Side-chain swaps in an antibody against an Rrf2 family regulator

The target is an Rrf2 family transcriptional regulator from Alphaproteobacteria.

Target sequence: MQLTAFTDYSLRALIYLAVSDGRQVSSREIAESYGISVHHVAKVCKWLVNEGYATATRGKGGGLRLAIAPEKIKIGEVVRRAERGTGLVECMRGRDGSCAIESACGLIAVLNDAHRAFFETLDRYSLADATANKRGIAKLLRQPELES

Starting antibody Fv: VH: DVQLQESGPSLVKPSQTLSLTCSVTGDSIAIGLWSWIRKFPGNRLEYMGFVFDAGDTFYNPSLKSRISITRDTSKNQYYLDLNSVTTEDTATYYCANLDEGYWGQGTLVTVSA VL: DIVLTQSPATLSVTPGNSVSLSCRASQSVDNELHWYQQKSHESPRLLIKYATERESGIPSRFSGSGSGTDFTLSINSVETEDFGMYFCQQDEDEPYTFGGGTKLEIK

Predicted starting complex, target first:
């Protein structure tokens, strides 16, 4: 089971915003901190705004910040939304799907159990849980110093 | 319900600057990749560049000395300036956000004396 | 620059038949390959993103496959509204590039 690069970058961008503690950040800053493509991060940031996880500011200093408190952002929901329309979501939904392995009914049940456990685990955690060590994460990302 | 609309001159003389405006409704240009793309006679598409958050830009290296892409978030518009045009710059120019699948209708710009 | 080579240049088909359009990249673009349709006097329309993901509102007769360097757009049971130009586009590496296109026309 493998998450798409889009989902990975979405989670990374959310982590960055959470540890930035309300400071406005740009897609370029996020991309440079992770050493990844600015283009891919900008796509993800647009998606985060579209989904209501972040807000974009106009004018001087433009950028984005979290729109929802980190403790209200569930990791499982982010992954479900980011993976919507991929095989991770469609294939495991049961007999109505167009999954090529659907006719192997015993295997489908096993895979559905694993899929359920995966999301049940993710649903127990929030973005706040993933960023509990803000200072440690910010240091690894080489962010500007957080307010003391 | 998102619309992109190109506007500007349809005829430009060689050595002048080609200037176009993209007006965007239904979405904000403050975030995302807002691009200019052109289609030459013969159906060849060229990605010219984009502007994104904080006003940062990327330009196709083939155009880097001649191209400028800017934006005005208060008007929700972004702009293309292409300097020192030649007849080889004759093309249909599109504004676009490829990630969202948004395209303008395109505007033909002819460069001739 | 990453060169995208589309084949065939022109594909003639009778409505109701199925077709496959090819796009080959000069180096790996992973899954950063997208398919567009452009009809006469219209803007391009996004069909498939990330090689395999059908865009919202695109009929299920369109599907994409492939990764790395070899990609295919398939149209099952072509309808008369499907005739036009088809382009692949990569955004794995800058500058972003488009293929030369495949013209799908009525036989």

All structures and binding outcomes here are computed predictions, not measurements.

Trial 1 swaps G to D at position H:32 in CDR-H1 and Y to F at position L:96 in CDR-L3 (H: and L: mark the heavy and light chains, each numbered sequentially; target residues have no prefix). The modelled interaction gets stronger. Where glycine only grazed K46, H:D32 lies against it and forms a salt bridge, while H:D27 loses its own bridge to K46 as the pose shifts. L:F96 gives up a hydrogen bond to H39 but still rests against it. Either swap could be responsible, and both enter the baseline, the best design so far.

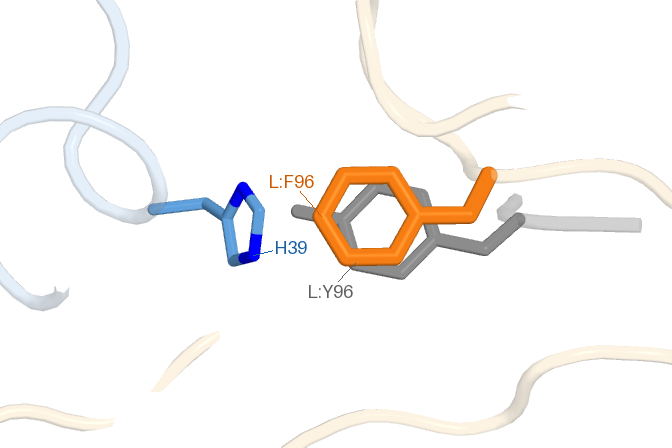
Y to F at position L:96 beside target H39, with the old side chain gray, the new one orange and the target blue. Dashes in these pictures mark polar contacts in a single prediction; the text follows the consensus of the predictions, so the two can differ.

Trial 2 swaps A to I at position H:30 in CDR-H1 and D to N at position H:99 in CDR-H3. The design is predicted to bind worse than the baseline. The larger H:I30 reaches R58, but neutral H:N99 trades a salt bridge with K46 for packing against K43. The pose shifts, and H:F52 leaves A42 and C45. The two effects cannot be separated, and neither swap is kept.

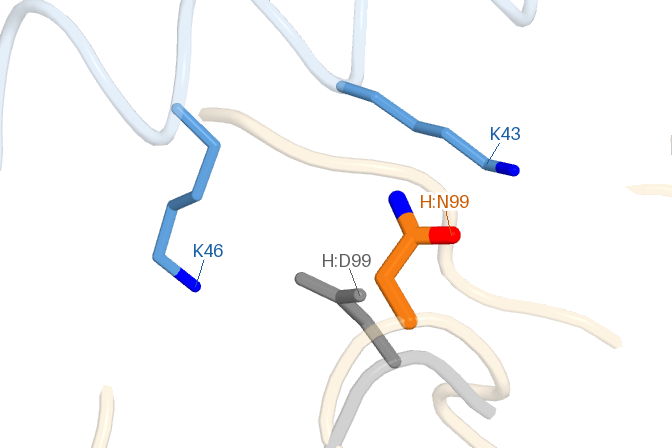
D to N at position H:99, with target K43 and K46.

Trial 3 combines F to Y at position H:52 and F to T at position H:58, both in CDR-H2, with D to N at position H:99. Predicted binding improves. In a shifted pose, the H:52 ring keeps S27 but moves from A42, C45 and K46 to R28 and V38. H:T58 brushes V38, where phenylalanine had no steady contact, and H:N99 again lies against K43. H:I31 adds C45 and L64, and the K46 salt bridge passes from H:D32 back to H:D27.

Fuller burial of H:I31 may help, though no single swap can take the credit. H:N99 has now appeared in both a loss and a gain, a reminder that a group's result says little about each member. All three swaps join the baseline.

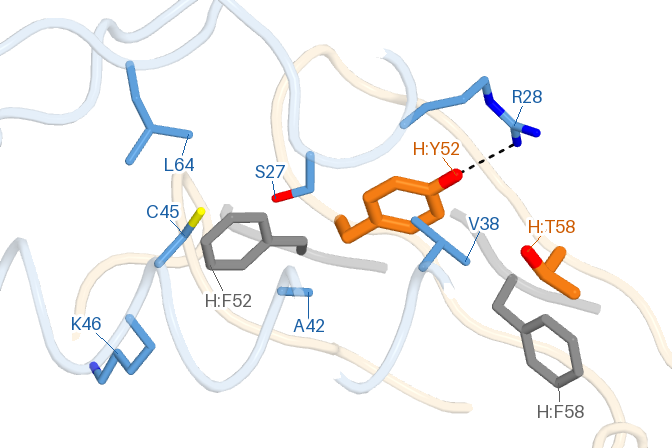
F to Y at position H:52 and F to T at position H:58, with target residues including S27, R28, V38 and A42.

Trial 4 swaps S to R at position H:28 in CDR-H1 and F to L at position L:96. The modelled interaction gets much weaker. Serine hardly met R58, whereas arginine brings a second positive charge close to it. Leucine still contacts H39, but H:I31 loses C45 and L64. Charge repulsion is a plausible cause, although this pair does not isolate it. The baseline stands.

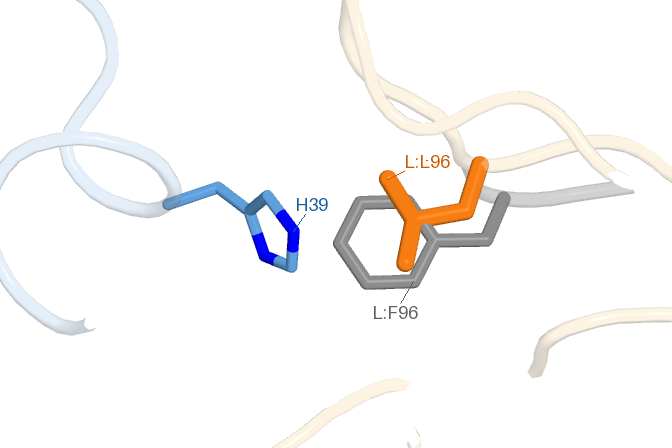
F to L at position L:96, next to target H39.

Trial 5 swaps D to Y at position H:53 in CDR-H2. The design is predicted to bind far worse, and the swap is dropped. Aspartate fits against S26, S27 and L64 and hydrogen bonds to both the backbone and side chain of S27. The tyrosine version yields no reliable pose, so its contacts cannot be read. A bulky ring probably cannot reproduce that compact polar fit.

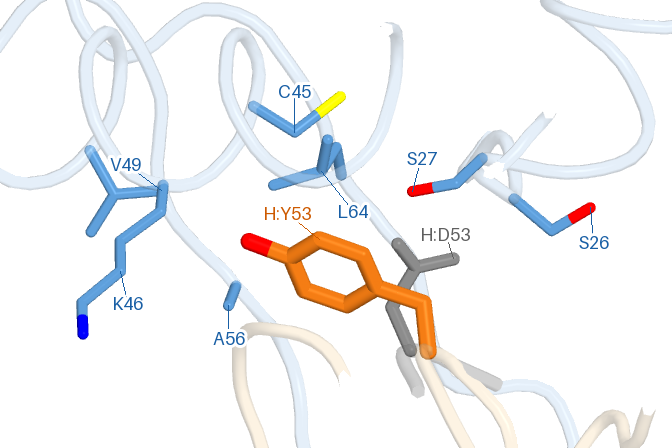
D to Y at position H:53, with target residues including S26, S27 and L64.

Trial 6 swaps D to R at position H:27 in CDR-H1, and the modelled interaction gets weaker. Aspartate formed a salt bridge with K46, while arginine finds no lasting partner. H:E100 picks up a bridge to K46, apparently without making up the loss. This suggests that a negative charge suits H:27, and the baseline keeps it.

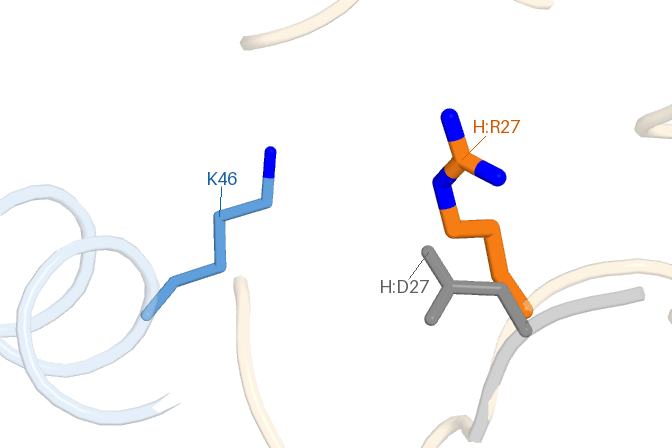
D to R at position H:27, with target K46.

Trial 7 swaps I to F at position H:31 in CDR-H1. Predicted binding falls sharply. Both side chains touch the largely nonpolar patch of C45, K46, V49, A56 and L64, but with phenylalanine, H:L33 loses K43 and framework H:T73 loses a hydrogen bond to the G59 backbone. The larger, flat ring may fit less well than branched isoleucine despite having the same neighbours. H:I31 stays.

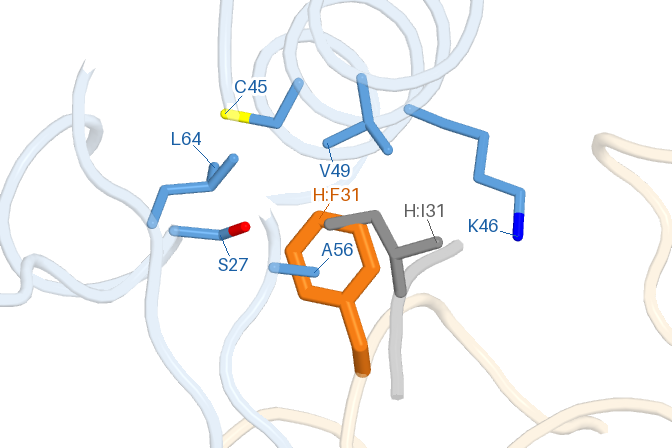
I to F at position H:31, with target C45, K46, V49, A56 and L64.

Trial 8 swaps F to Y at position L:96, restoring the starting residue. The result is a much weaker modelled interaction. Tyrosine keeps the packing and regains the hydrogen bond with H39, yet H:F50 loses H39 and L:E32 loses its salt bridge with K43. Accommodating the hydroxyl may disturb the surrounding contacts, so an added hydrogen bond need not be a net gain. This single swap supports keeping L:F96.

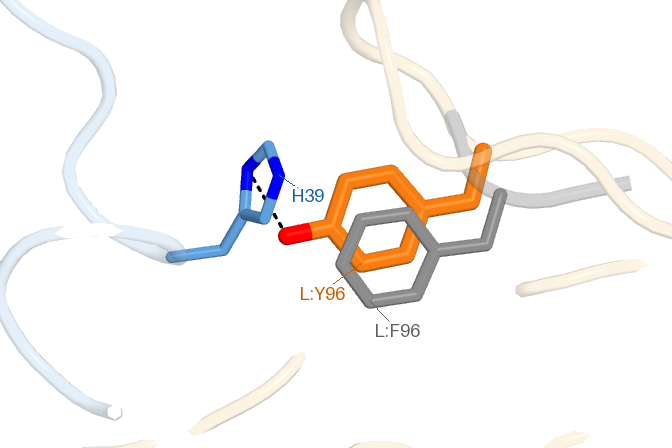
F to Y at position L:96, beside target H39.

Trial 9 swaps D to M at position H:32 and F to L at position H:50 in CDR-H2. This pair is predicted to bind far worse. Methionine still lies against K46 but offers it no opposite charge, and leucine loses the ring's contact with H39. H:I31 also slips off C45. Removing an acid beside a lysine may be costly, but either swap could be to blame, and both are discarded.

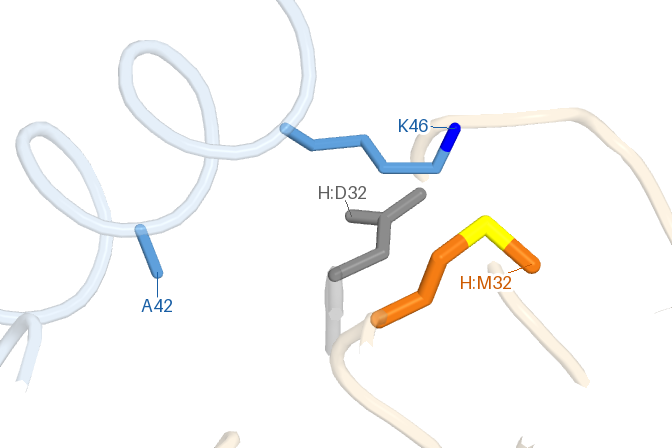
D to M at position H:32, with target A42 and K46.

Trial 10 swaps D to E at position L:91 and E to D at position L:94, both in CDR-L3. The modelled interaction is about the same. L:E91 preserves the salt bridge with K43 and the hydrogen bond from its own backbone to H39, while either acid at L:94 only skims the target. L:E32 loses its bridge to K43. With charge conserved, these changes in length seem tolerated, but the baseline is retained.

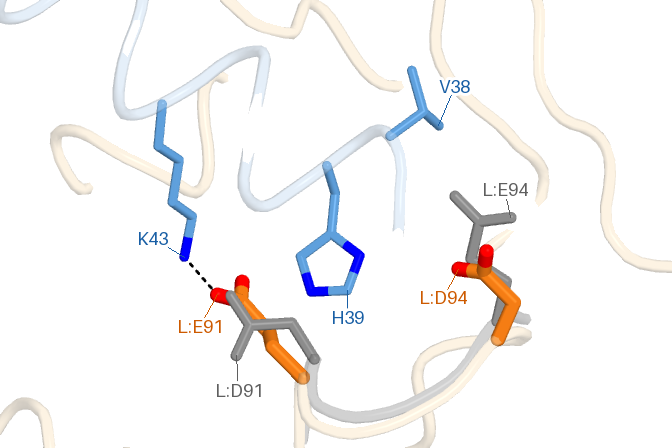
D to E at position L:91 and E to D at position L:94, with target V38, H39 and K43.

Trial 11 swaps L to Y at position H:33 in CDR-H1 and E to Q at position L:32 in CDR-L1. Predicted binding hardly changes. Tyrosine covers H39, A42 and K43 as leucine did. Glutamine replaces a salt bridge to K43 and a hydrogen bond to H40 with a hydrogen bond to K43. Both positions may be permissive, or the effects may cancel. Neither swap is carried forward.

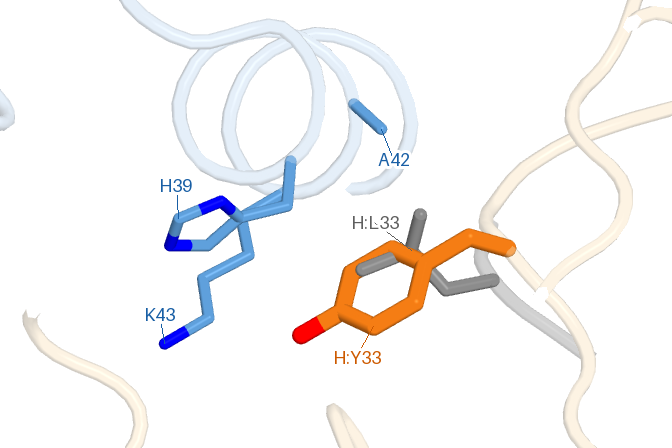
L to Y at position H:33, with target H39, A42 and K43.

Trial 12 swaps Y to E at position H:52. The modelled interaction gets weaker. Tyrosine spread across S27, R28 and V38, whereas glutamate engages only R28, albeit with a salt bridge. H:L33 and H:F50 also lose contacts. The broad surface of a ring seems worth more here than another charge pair, and H:Y52 remains.

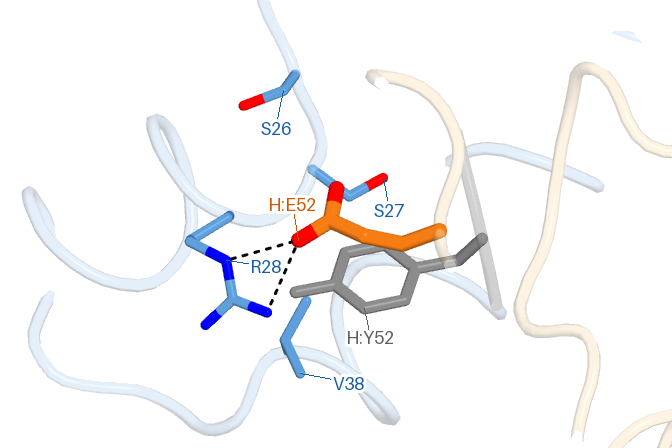
Y to E at position H:52, with target S26, S27, R28 and V38.

Trial 13 swaps F to T at position H:50, and the design is predicted to bind better. Phenylalanine touched H39, while threonine makes no stable contact with the target. Around it, H:Y52 gains H39 and A42, H:D53 gains a backbone-to-backbone hydrogen bond with G63, and H:L33 draws back. The benefit is probably indirect, through this resettling. Making room may not be the whole story, since leucine brought H:Y52 onto the same residues in trial 9, where it was paired with H:M32 and fared badly. H:T50 enters the baseline.

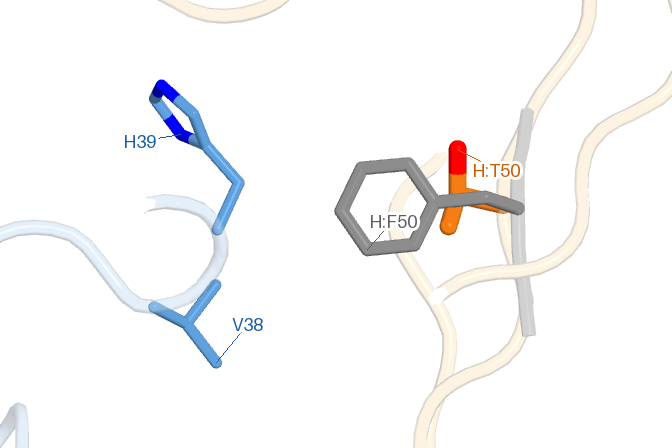
F to T at position H:50, with target V38 and H39.

Trial 14 swaps D to E at position H:53 and D to H at position L:91. The modelled interaction weakens greatly. The longer H:E53 keeps the hydrogen bonds to S27 and reaches L64, but loses S26 and the bond to G63. L:H91 keeps its backbone bond to H39 and leans against that residue, but forfeits the salt bridge with K43. Either loss could matter, and both aspartates stay.

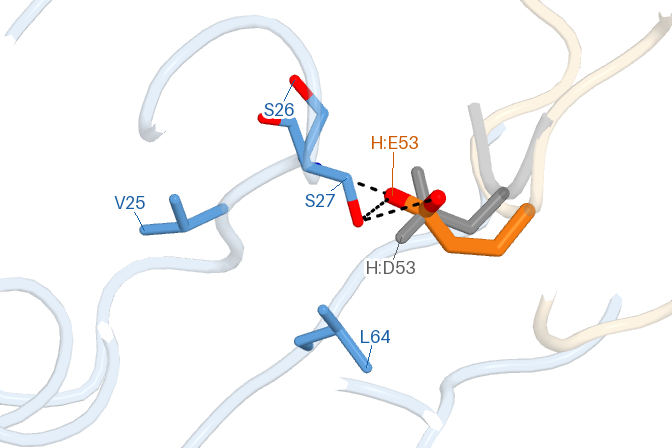
D to E at position H:53, with target V25, S26, S27 and L64.

Trial 15 swaps I to S at position H:31, N to I at position H:99 and Y to V at position L:50 in CDR-L2. Much worse binding is predicted. Serine retains only V49 from the patch that isoleucine covered. H:I99 still meets K43, and L:V50 gives up only a glancing contact with it. The vacated nonpolar patch is the likeliest cause, though it is not tested alone. The baseline is unchanged.

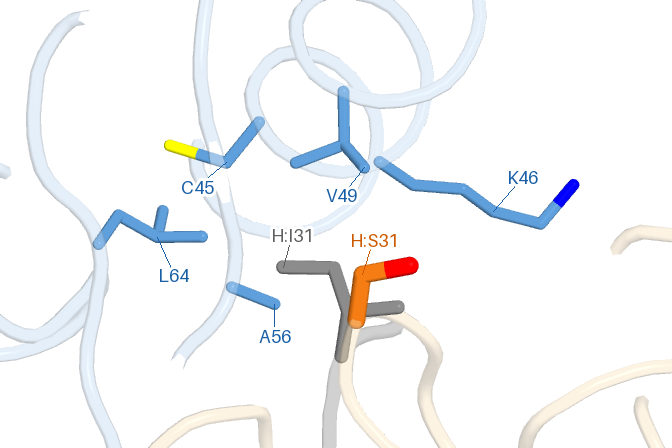
I to S at position H:31, with target C45, K46, V49, A56 and L64.

Trial 16 swaps L to I at position H:33 and F to L at position L:96. The modelled interaction holds roughly level, so neither swap is adopted. H:I33 settles against H39 and K43, which leucine only brushes in this baseline, and L:L96 maintains contact with H39. Tolerance of L:L96 here points toward H:R28 as the problem in trial 4, although the baseline and partner swap differ.

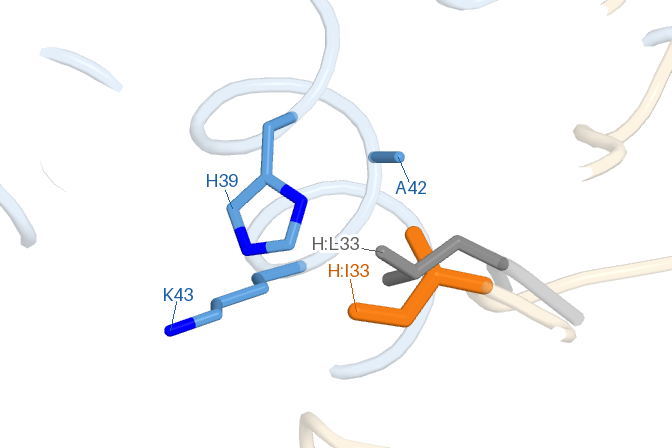
L to I at position H:33, with target H39, A42 and K43.

Trial 17 swaps D to K at position H:27 and T to F at position H:58. The design is predicted to bind far worse. Lysine loses the salt bridge with K46 and merely grazes N50, echoing arginine in trial 6. In this baseline H:T58 hydrogen bonds to R28, which a phenylalanine side chain cannot do, and the neighbouring bond from the H:T57 backbone to R28 also disappears. Both losses plausibly contribute, and both swaps are rejected.

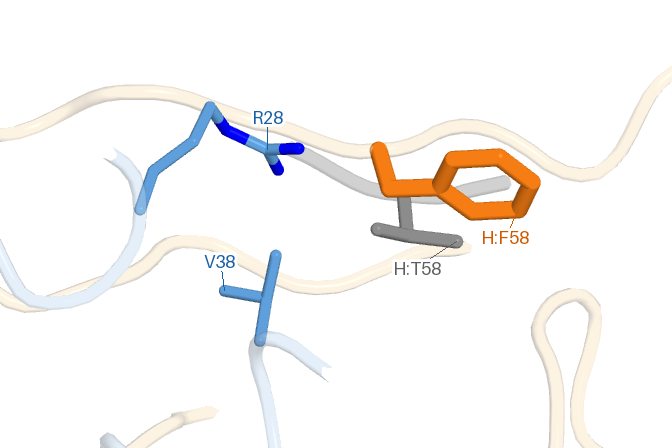
T to F at position H:58, with target R28 and V38.

The best design overall comes from trial 13. It carries H:D32, H:T50, H:Y52, H:T58, H:N99 and L:F96, has a confidently modelled interface, and is predicted to bind far better than the start.

Final antibody Fv: VH: DVQLQESGPSLVKPSQTLSLTCSVTGDSIAIDLWSWIRKFPGNRLEYMGTVYDAGDTTYNPSLKSRISITRDTSKNQYYLDLNSVTTEDTATYYCANLNEGYWGQGTLVTVSA VL: DIVLTQSPATLSVTPGNSVSLSCRASQSVDNELHWYQQKSHESPRLLIKYATERESGIPSRFSGSGSGTDFTLSINSVETEDFGMYFCQQDEDEPFTFGGGTKLEIK

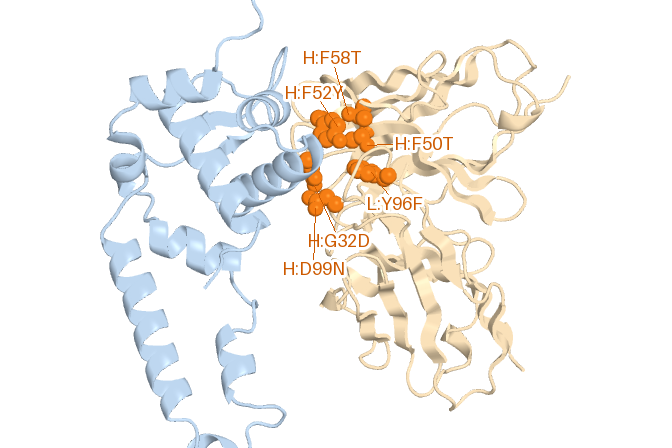
The final complex, with the target pale blue, the antibody pale orange and the side chains that differ from the start as orange spheres.

Against this target, the predictions favor closely fitted packing surrounded by acidic and polar groups. They favor isoleucine at H:31 on the patch around C45, V49, A56 and L64, and a short aspartate at H:53 bonding to S27. An aromatic H:Y52 covers V38, H39 and A42, with small H:T50 nearby, while H39 is best met by a nonpolar side chain such as phenylalanine at L:96. The target's basic residues pair with acids: K46 with H:D27 and nearby H:D32, K43 with L:D91 and L:E32, and R28 with H:D56, which no trial changes, supported by hydrogen bonds from H:T57 and H:T58. H:33, L:32 and L:94 appear more forgiving, though only paired swaps test them.

The predictions disfavor positive charge at H:27 and probably H:28, a bulky ring at H:31 or H:53, glutamate at H:52 and tyrosine at L:96. Less directly, the combined swaps argue against shrinking H:31, lengthening H:53, returning a ring to H:58, or removing the acid at H:32 or L:91.